Researcher: The target is a collagen-like protein from Clostridium sporogenes: MICIPTCGRCTCPCGVTGPTGPQGITGPTGPQGVTGPTGPQGITGPTGPLVTANNARITNAAIQTVDTGDPVSLSTNNVINGTAISHTPGTPFIILEPDQTYYASYEAASNLGNAGQGSVILQFNLNGSLVGGTQSEFSNLQSLNLPASSRFSLSSAAVFNTPGGAPSVLTLSNASGHPITVEGANVNIIKLE

The starting minibinder is: QEEDYIRLMREMLKSYKRLRDKNASNSPAIEEIREDFAEVFRALARRNGLDEEAEALLRELLQ

Folding the sequences together gives this model.
């Protein structure tokens, strides 16, 4: 028994408690601004987390053919800061820490590949399911009669939570219903909280 | 319409095998990728209930 059979069907975000900031900066020594008769238990009041300390830009400048339901491959880790976002170049899978909040955006140029007519649809999937609101679409209908090689810039973004207990996988996926061509995929991710 | 998480697990396993085969004797880097993927596989399987195919995919990753 399984929840969402079709790729990109899940609109359910993870309902998670707010994230704990990573240990990116050594906390201050001693109570920094709190001094009183009842001192805090041990060293307290770390420096506030650097909200944007974990971020990434992950791209693929090349042209690729992506079957429907399949994720876009990403060849280059242009930026990876921190450990909350990881990616192995050449794979489409971006690994995100559990119980965190992320902002992610994508941009890519796409065309219909061999279809010639119809829609080009990209979306973010988290753990195989659609991140609601991240579908971006262009339709080349007969009335537009654009050349088959026409390229459409598609983009979207979302803030979302990752479920607890284990890492999540973020992908940029083709939801067009047919193969498409993708060029210049550009994914940005910032951990919030 | 196959379960979305099973499809994701298959794609991850396929990608791991390509990386492993292209990078013979890259044990530390490939092992790190395998460990990361295994943690995700366990999470996906647990969240969606145990499934015979999901267990087989995890077993294949870990071999």
């Amino acid at each position: 028994m399984i929840c969402i059979p079709t790729c990109g069907r899940c609109t359910c975000p993870c309902g998670v408690t707010g994230p704990t900031g990573p240990q990116g900066i050594t906390g201050p020594t001693g109570p920094q601004g709190v001094t009183g008769p009842t001192g805090p238990q041990g060293i307290t009041g770390p420096t506030g987390p650097l909200v944007t300390a974990n971020n990434a830009r992950i791209t693929n400048a090349a042209i690729q053919t992506v079957d429907t339901g399949d994720p876009v491959s990403l060849s280059t880790n242009n930026v990876i800061n921190g450990t909350a976002i990881s990616h192995t170049p050449g794979t489409p899978f971006i690994i995100l820490e559990p119980d965190q909040t992320y902002y992610a955006s994508y941009e890519a140029a796409s065309n219909l590949g061999n279809a010639g007519q119809g829609s080009v649809i990209l979306q973010f999937n988290l753990n195989g399911s659609l991140v609601g609101g991240t579908q971006s679409e262009f339709s080349n209908l007969q009335s537009l009669n654009l050349p088959a090689s026409s390229r459409f810039s598609l983009s979207s973004a979302a803030v979302f939570n990752t479920p607890g207990g284990a890492p999540s996988v973020l992908t940029l996926s083709n939801a067009s219903g047919h193969p498409i061509t993708v060029e210049g995929a550009n994914v940005n991710i910032i951990k919030l909280e | 319409q196959e379960e979305d998480y099973i499809r994701l697990m298959r794609e991850m396993l396929k990608s791991y095998k390509r990386l492993r085969d292209k990078n013979a004797s890259n044990s530390p880097a490939i092992e790190e990728i395998r460990e990361d993927f295994a943690e995700v596989f366990r999470a996906l399987a647990r969240r969606n209930g145990l499934d015979e195919e999901a267990e087989a995919l995890l077993r294949e990753l870990l071999q």

Where do they meet?

Modeller: Two binder helices lie against a site made mostly of loops. The binder's L8, M12, F37 and V40 cover a hydrophobic patch formed by the target's F93, I95 and V169, with polar contacts around it. Every structure and effect here is predicted, and none rests on a binding measurement. Each step is compared with the parent, the best design so far.

Researcher: Gain, loss or no change from E2R/D4S/R7L?

Modeller: A predicted loss. In helix 1, R7 forms a salt bridge with target D70 and hydrogen bonds to the backbone of T68 and G69, which leucine cannot do. S4 only grazes target G128, where D4 rests, and position 2 makes no lasting contact either way. Losing the arginine is a plausible cause, but it isn't isolated.

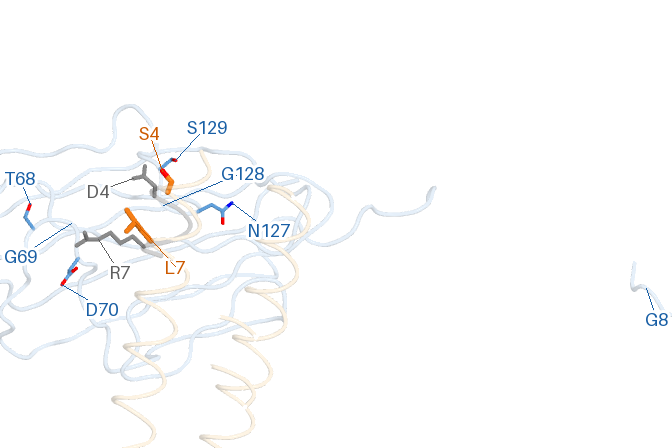
D4S and R7L, with old side chains gray, new ones orange and target residues, including G69, D70 and G128, blue. Here and below, any dashes link polar atoms that lie close in one sampled model; the text goes by what most predictions agree on, which may be fewer bonds.

Researcher: Would you keep the L8K variant or drop it?

Modeller: Drop it; predicted binding suffers badly. L8 reaches from helix 1 to the target's F93, N127 and V169. With lysine, no reliable binding arrangement emerges, probably because burying a charge in that largely nonpolar patch is costly.

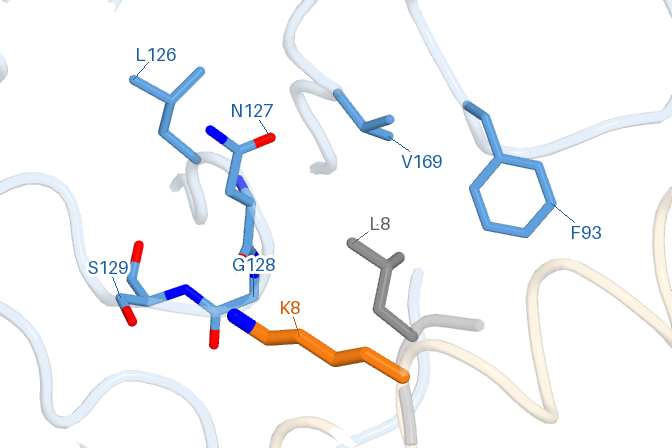
L8K laid onto the parent's pose, near target F93, N127 and V169.

Researcher: Does E11Q give the target a stronger partner than the parent?

Modeller: Yes, a far stronger one in the prediction. E11, in helix 1, touches target F93 but holds a negative charge near target D70. Neutral glutamine hydrogen bonds to D70 and the G69 backbone, and lies against P71 and F93. Turning repulsion into hydrogen bonding likely explains the gain, even though binder R7 loses its own bond to G69. E11Q is carried forward.

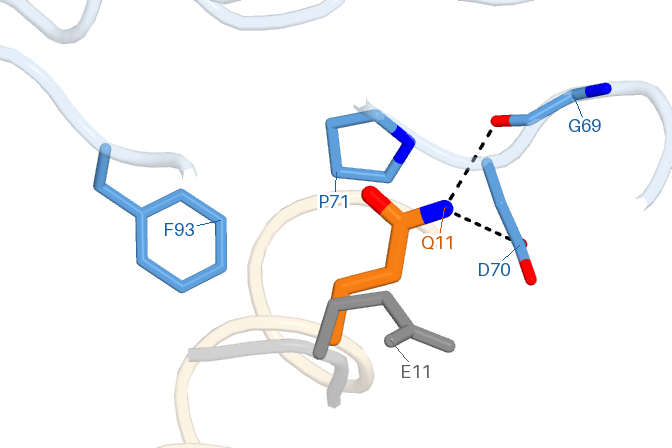
E11Q with target G69, D70, P71 and F93.

Researcher: Does the binder bind better with R7K/M12F/E39L?

Modeller: No, it is predicted to bind far worse. In the parent, R7 now only brushes target G69, M12 sits on F93 and V169, and E39, in helix 2, meets P167. The variant cannot be placed with confidence. Phenylalanine may crowd a space that suits flexible methionine, though any of the three replacements could contribute.

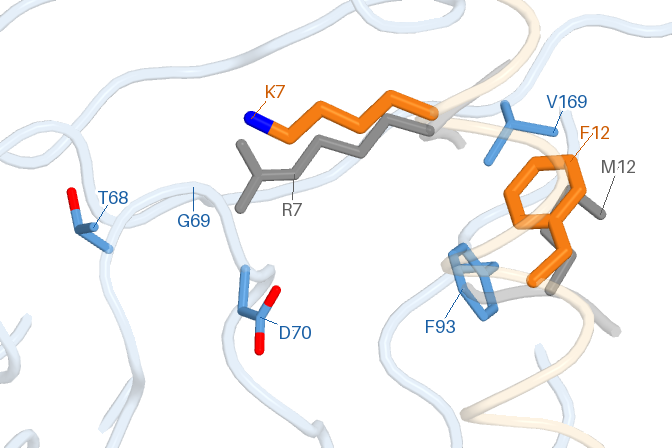
M12F and R7K with target G69, D70, F93 and V169.

Researcher: Is D4S/R7Q/E39W a gain, a loss or neither?

Modeller: A large computed loss. Before and after, position 4 meets target G128, position 7 grazes G69 and position 39 rests on P167, so the contacts don't explain it.

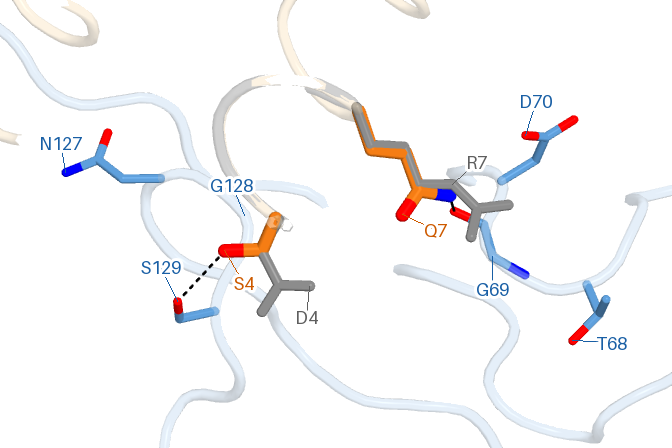
D4S and R7Q near target G69, D70 and G128.

Researcher: Keep R7F or drop it?

Modeller: Drop it; modelled binding falls sharply. Phenylalanine skims target G69 just as arginine does, but the binder shifts. Its D4 leaves target G128, and its R47 loses a hydrogen bond to the A166 backbone. A bulky ring at this edge seems to disturb how the whole binder sits.

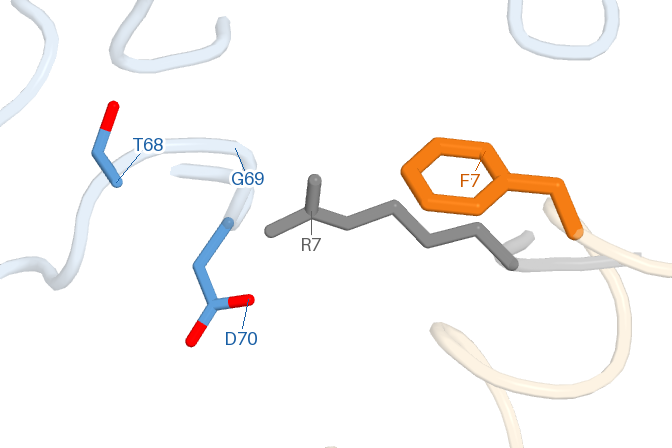
R7F beside target T68, G69 and D70.

Researcher: Does S15T/F37P/L44F make a stronger partner?

Modeller: No, a far weaker one is predicted. The parent's S15 and F37 both touch target F93, and L44 touches N127. The variant has no dependable pose. Proline is a suspect, since it removes an aromatic contact and tends to break helices, but its effect can't be separated from the others.

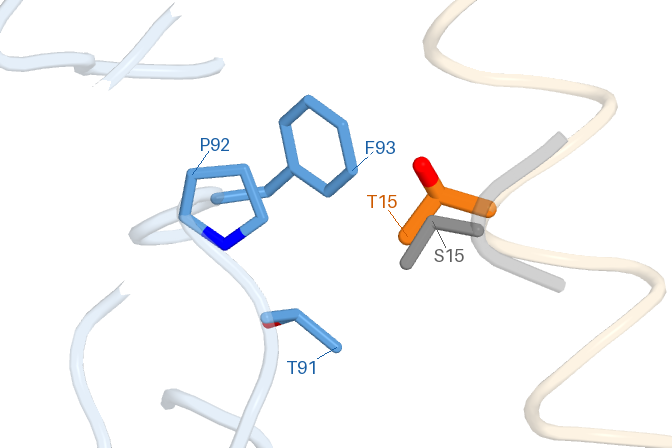
S15T laid onto the parent's pose, by target T91, P92 and F93.

Researcher: Is binding better with L8I/S15D/R47M?

Modeller: No, far worse by prediction, and the complex is too uncertain to read. Isoleucine changes the shape that L8 presents to the hydrophobic patch, aspartate brings charge toward target F93, and methionine cannot make R47's hydrogen bond to the target's A166 backbone. Each could hurt.

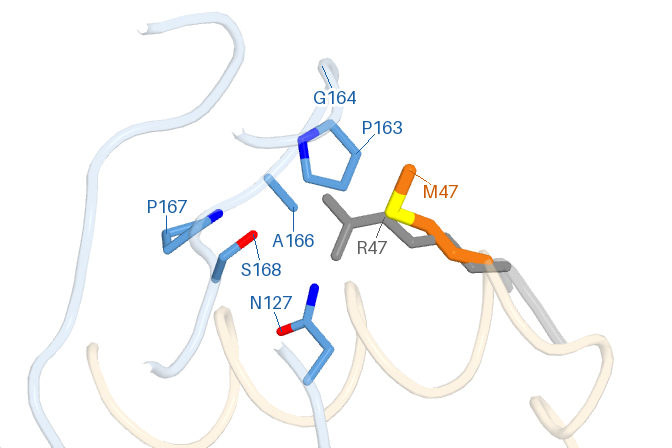
R47M laid onto the parent's pose, near target P163, G164 and A166.

Researcher: Gain, loss or no change from L44V?

Modeller: A predicted loss. L44 reaches from helix 2 to target N127, and valine appears too short to hold any contact. Binder Y5 picks up N127, but R47's bond to the target's A166 backbone disappears.

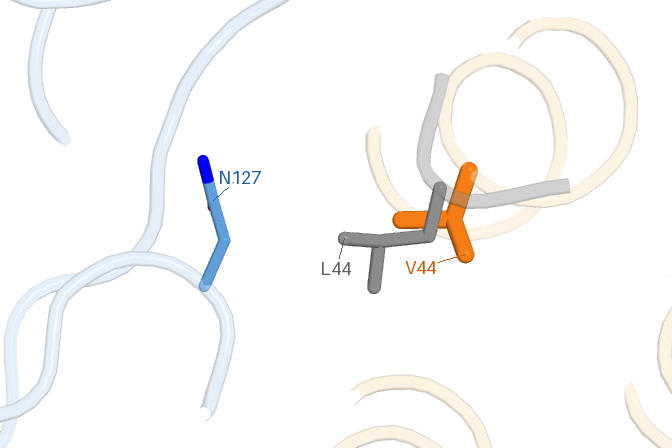
L44V with target N127.

Researcher: Would you keep I33F?

Modeller: Drop it; computed binding suffers. This helix 2 position trades target T88 for F93, while binder V40 gains contact with P167. Leaving T88 may cost more than another ring beside F93 returns.

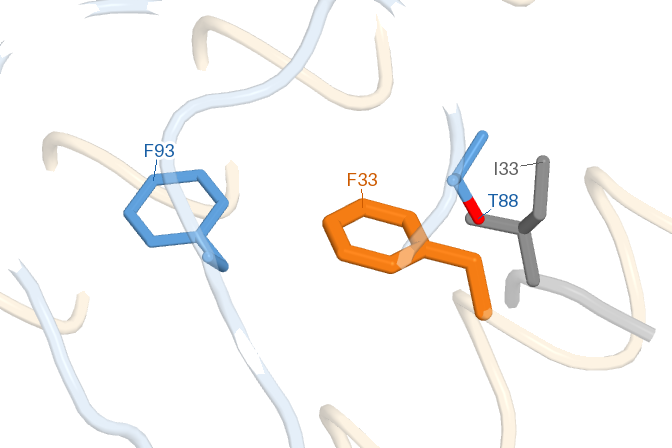
I33F with target T88 and F93.

Researcher: Is D4S/R7K/L19R a stronger partner than the parent?

Modeller: No, it is modelled as much weaker. L19, in helix 1, only skirts target T88 and T91, whereas arginine lies on T91 and hydrogen bonds to the P89 backbone. Meanwhile S4 loosens the contact with target G128, and K7 makes only glancing contacts. These changes hardly explain so large a loss, but they show that a new hydrogen bond guarantees nothing.

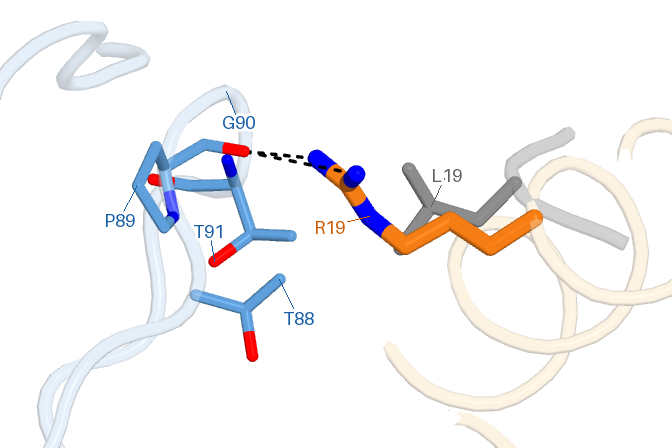
L19R beside target T88, P89, G90 and T91.

Researcher: Does the binder do better with L8D?

Modeller: No, predicted binding is far worse. Leucine's seat on target F93 and V169 gives way to no trustworthy pose at all. Both charges now fail here, which suggests that the position needs a nonpolar side chain.

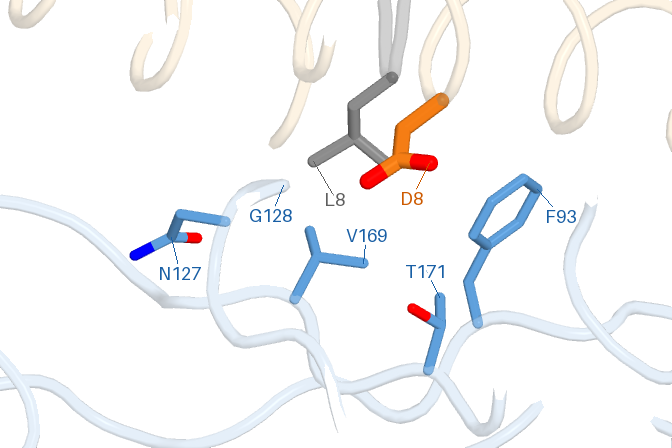
L8D laid onto the parent's pose, among target F93, N127, G128 and V169.

Researcher: Gain, loss or no change from E39R/L44I/R47E?

Modeller: A large predicted loss. Position 39 stays on target P167, but I44 lets go of N127, and E47 loses both P163 and the A166 backbone bond. Glutamate cannot donate a hydrogen bond to a carbonyl as arginine can. Together, the replacements seem to release this end of helix 2.

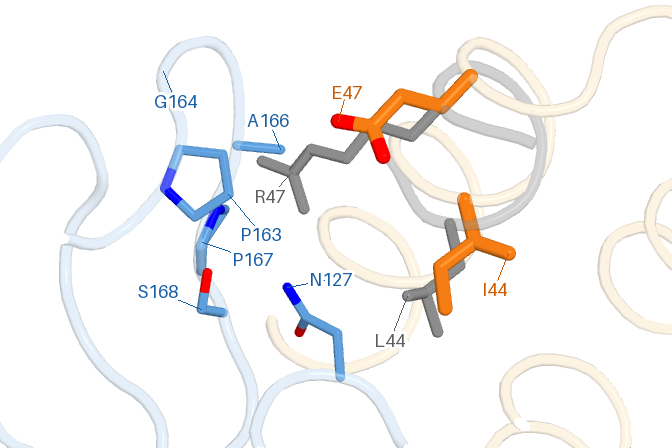
R47E and L44I with target N127, P163 and A166.

Researcher: Keep or drop Q11H?

Modeller: Drop it; binding is expected to weaken. Histidine still hydrogen bonds to target D70 and touches P71 and F93, but lacks glutamine's bond to the G69 backbone. The flexible amide probably serves both partners better than a rigid ring does.

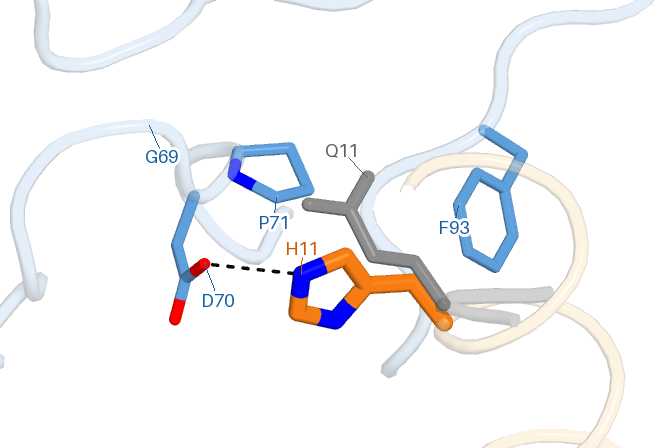
Q11H with target G69, D70, P71 and F93.

Researcher: Does A29Y give the target a stronger partner?

Modeller: Yes, a stronger one is predicted. A29, in helix 2, has no stable contact, while tyrosine just reaches target T88. The larger side chain may extend the interface, though so light a touch is a thin explanation. A29Y joins E11Q in the parent.

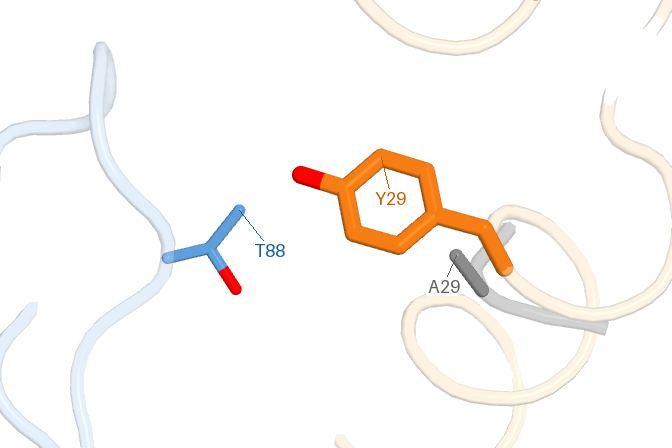
A29Y with target T88.

Researcher: Does it bind better with S15F/L44F/N48Y?

Modeller: Yes, predicted binding improves. S15 touches only target F93, whereas F15 spreads across T91, P92 and F93. Position 44 moves from target N127 to A166 and V169, and Y48 grazes P163, G164 and A166, where N48 has no steady contact. Binder Y5 now hydrogen bonds to N127 and Y29 settles on T88, although Q11 loses its D70 bond and F93 contact, and L8 leaves G128.

Broader coverage by aromatic rings may be the reason, but no single replacement can take the credit. L44F also appears in the failed variant containing F37P, so a losing combination needn't condemn each member. All three are carried forward.

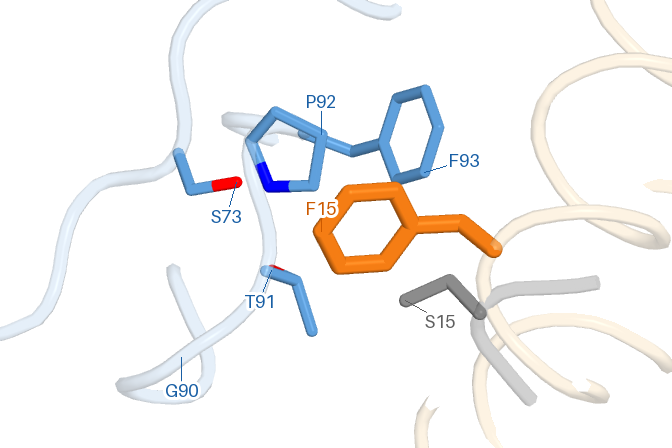
S15F with target T91, P92 and F93.

Researcher: Gain, loss or no change from L8A?

Modeller: A computed loss. Alanine gives up target F93 and V169 and only brushes N127 and G128. Other contacts rearrange: binder M9 reaches V169, for instance, while F44 loses A166 and R47 loses a bond to the G164 backbone. Position 8 apparently needs bulk as well as nonpolar character.

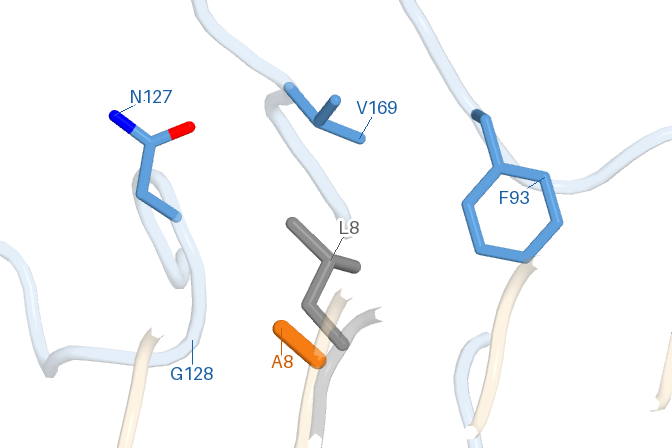
L8A with target F93, N127, G128 and V169.

Researcher: Would you keep E39M or drop it?

Modeller: Drop it; predicted binding suffers. E39 has no persistent contact in this parent, and methionine adds packing against target I95 and P167. However, binder Y5 loses its hydrogen bond to N127, which may outweigh that packing.

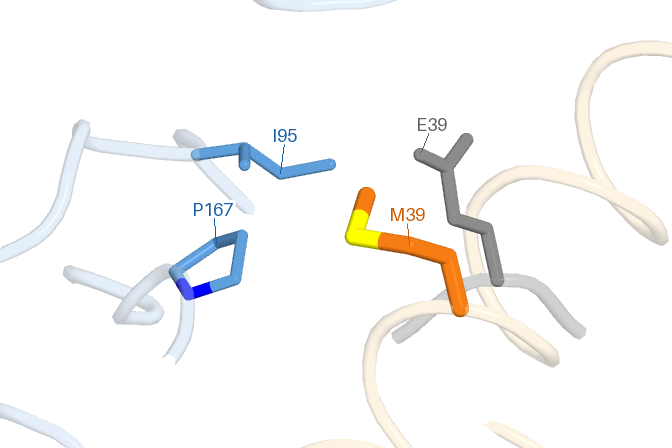
E39M with target I95 and P167.

Researcher: Which design comes out best overall?

Modeller: The one carrying E11Q/S15F/A29Y/L44F/N48Y. Its interface is confidently modelled, and it is predicted to bind far better than the start: QEEDYIRLMRQMLKFYKRLRDKNASNSPYIEEIREDFAEVFRAFARRYGLDEEAEALLRELLQ

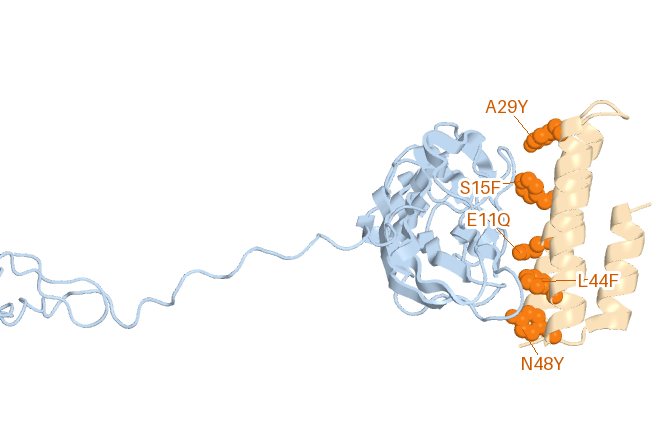
The whole final complex, with the target pale blue, the binder pale orange and side chains that differ from the start as orange spheres.

Researcher: What does this target want from a binder?

Modeller: The predictions favor a nonpolar cover over target F93 and V169, supplied by binder L8, M12, F15, F37 and F44. Leucine beats lysine, aspartate and alanine at position 8. Aromatic rings at 15, 44 and 48 help as a group, and tyrosine at 29 helps alone, joining I33 on target T88. M12 and F37 are supported by their contacts but never changed singly.

Around that center, the predictions favor hydrogen bond donors facing the target's loops: glutamine at 11 for the G69 backbone, tyrosine at 5 for N127 and arginine at 47 for the G164 backbone. In the final model, binder K14 also pairs with target D70, while D4 and D36 hydrogen bond to S129 and T88.

They argue against an acid at 11 beside target D70, a charged or tiny side chain at 8, a shorter one at 44, and phenylalanine at 7 or 33. R7 and E39 are best left alone despite their sparse contacts, since every variant that replaces either is predicted to bind worse.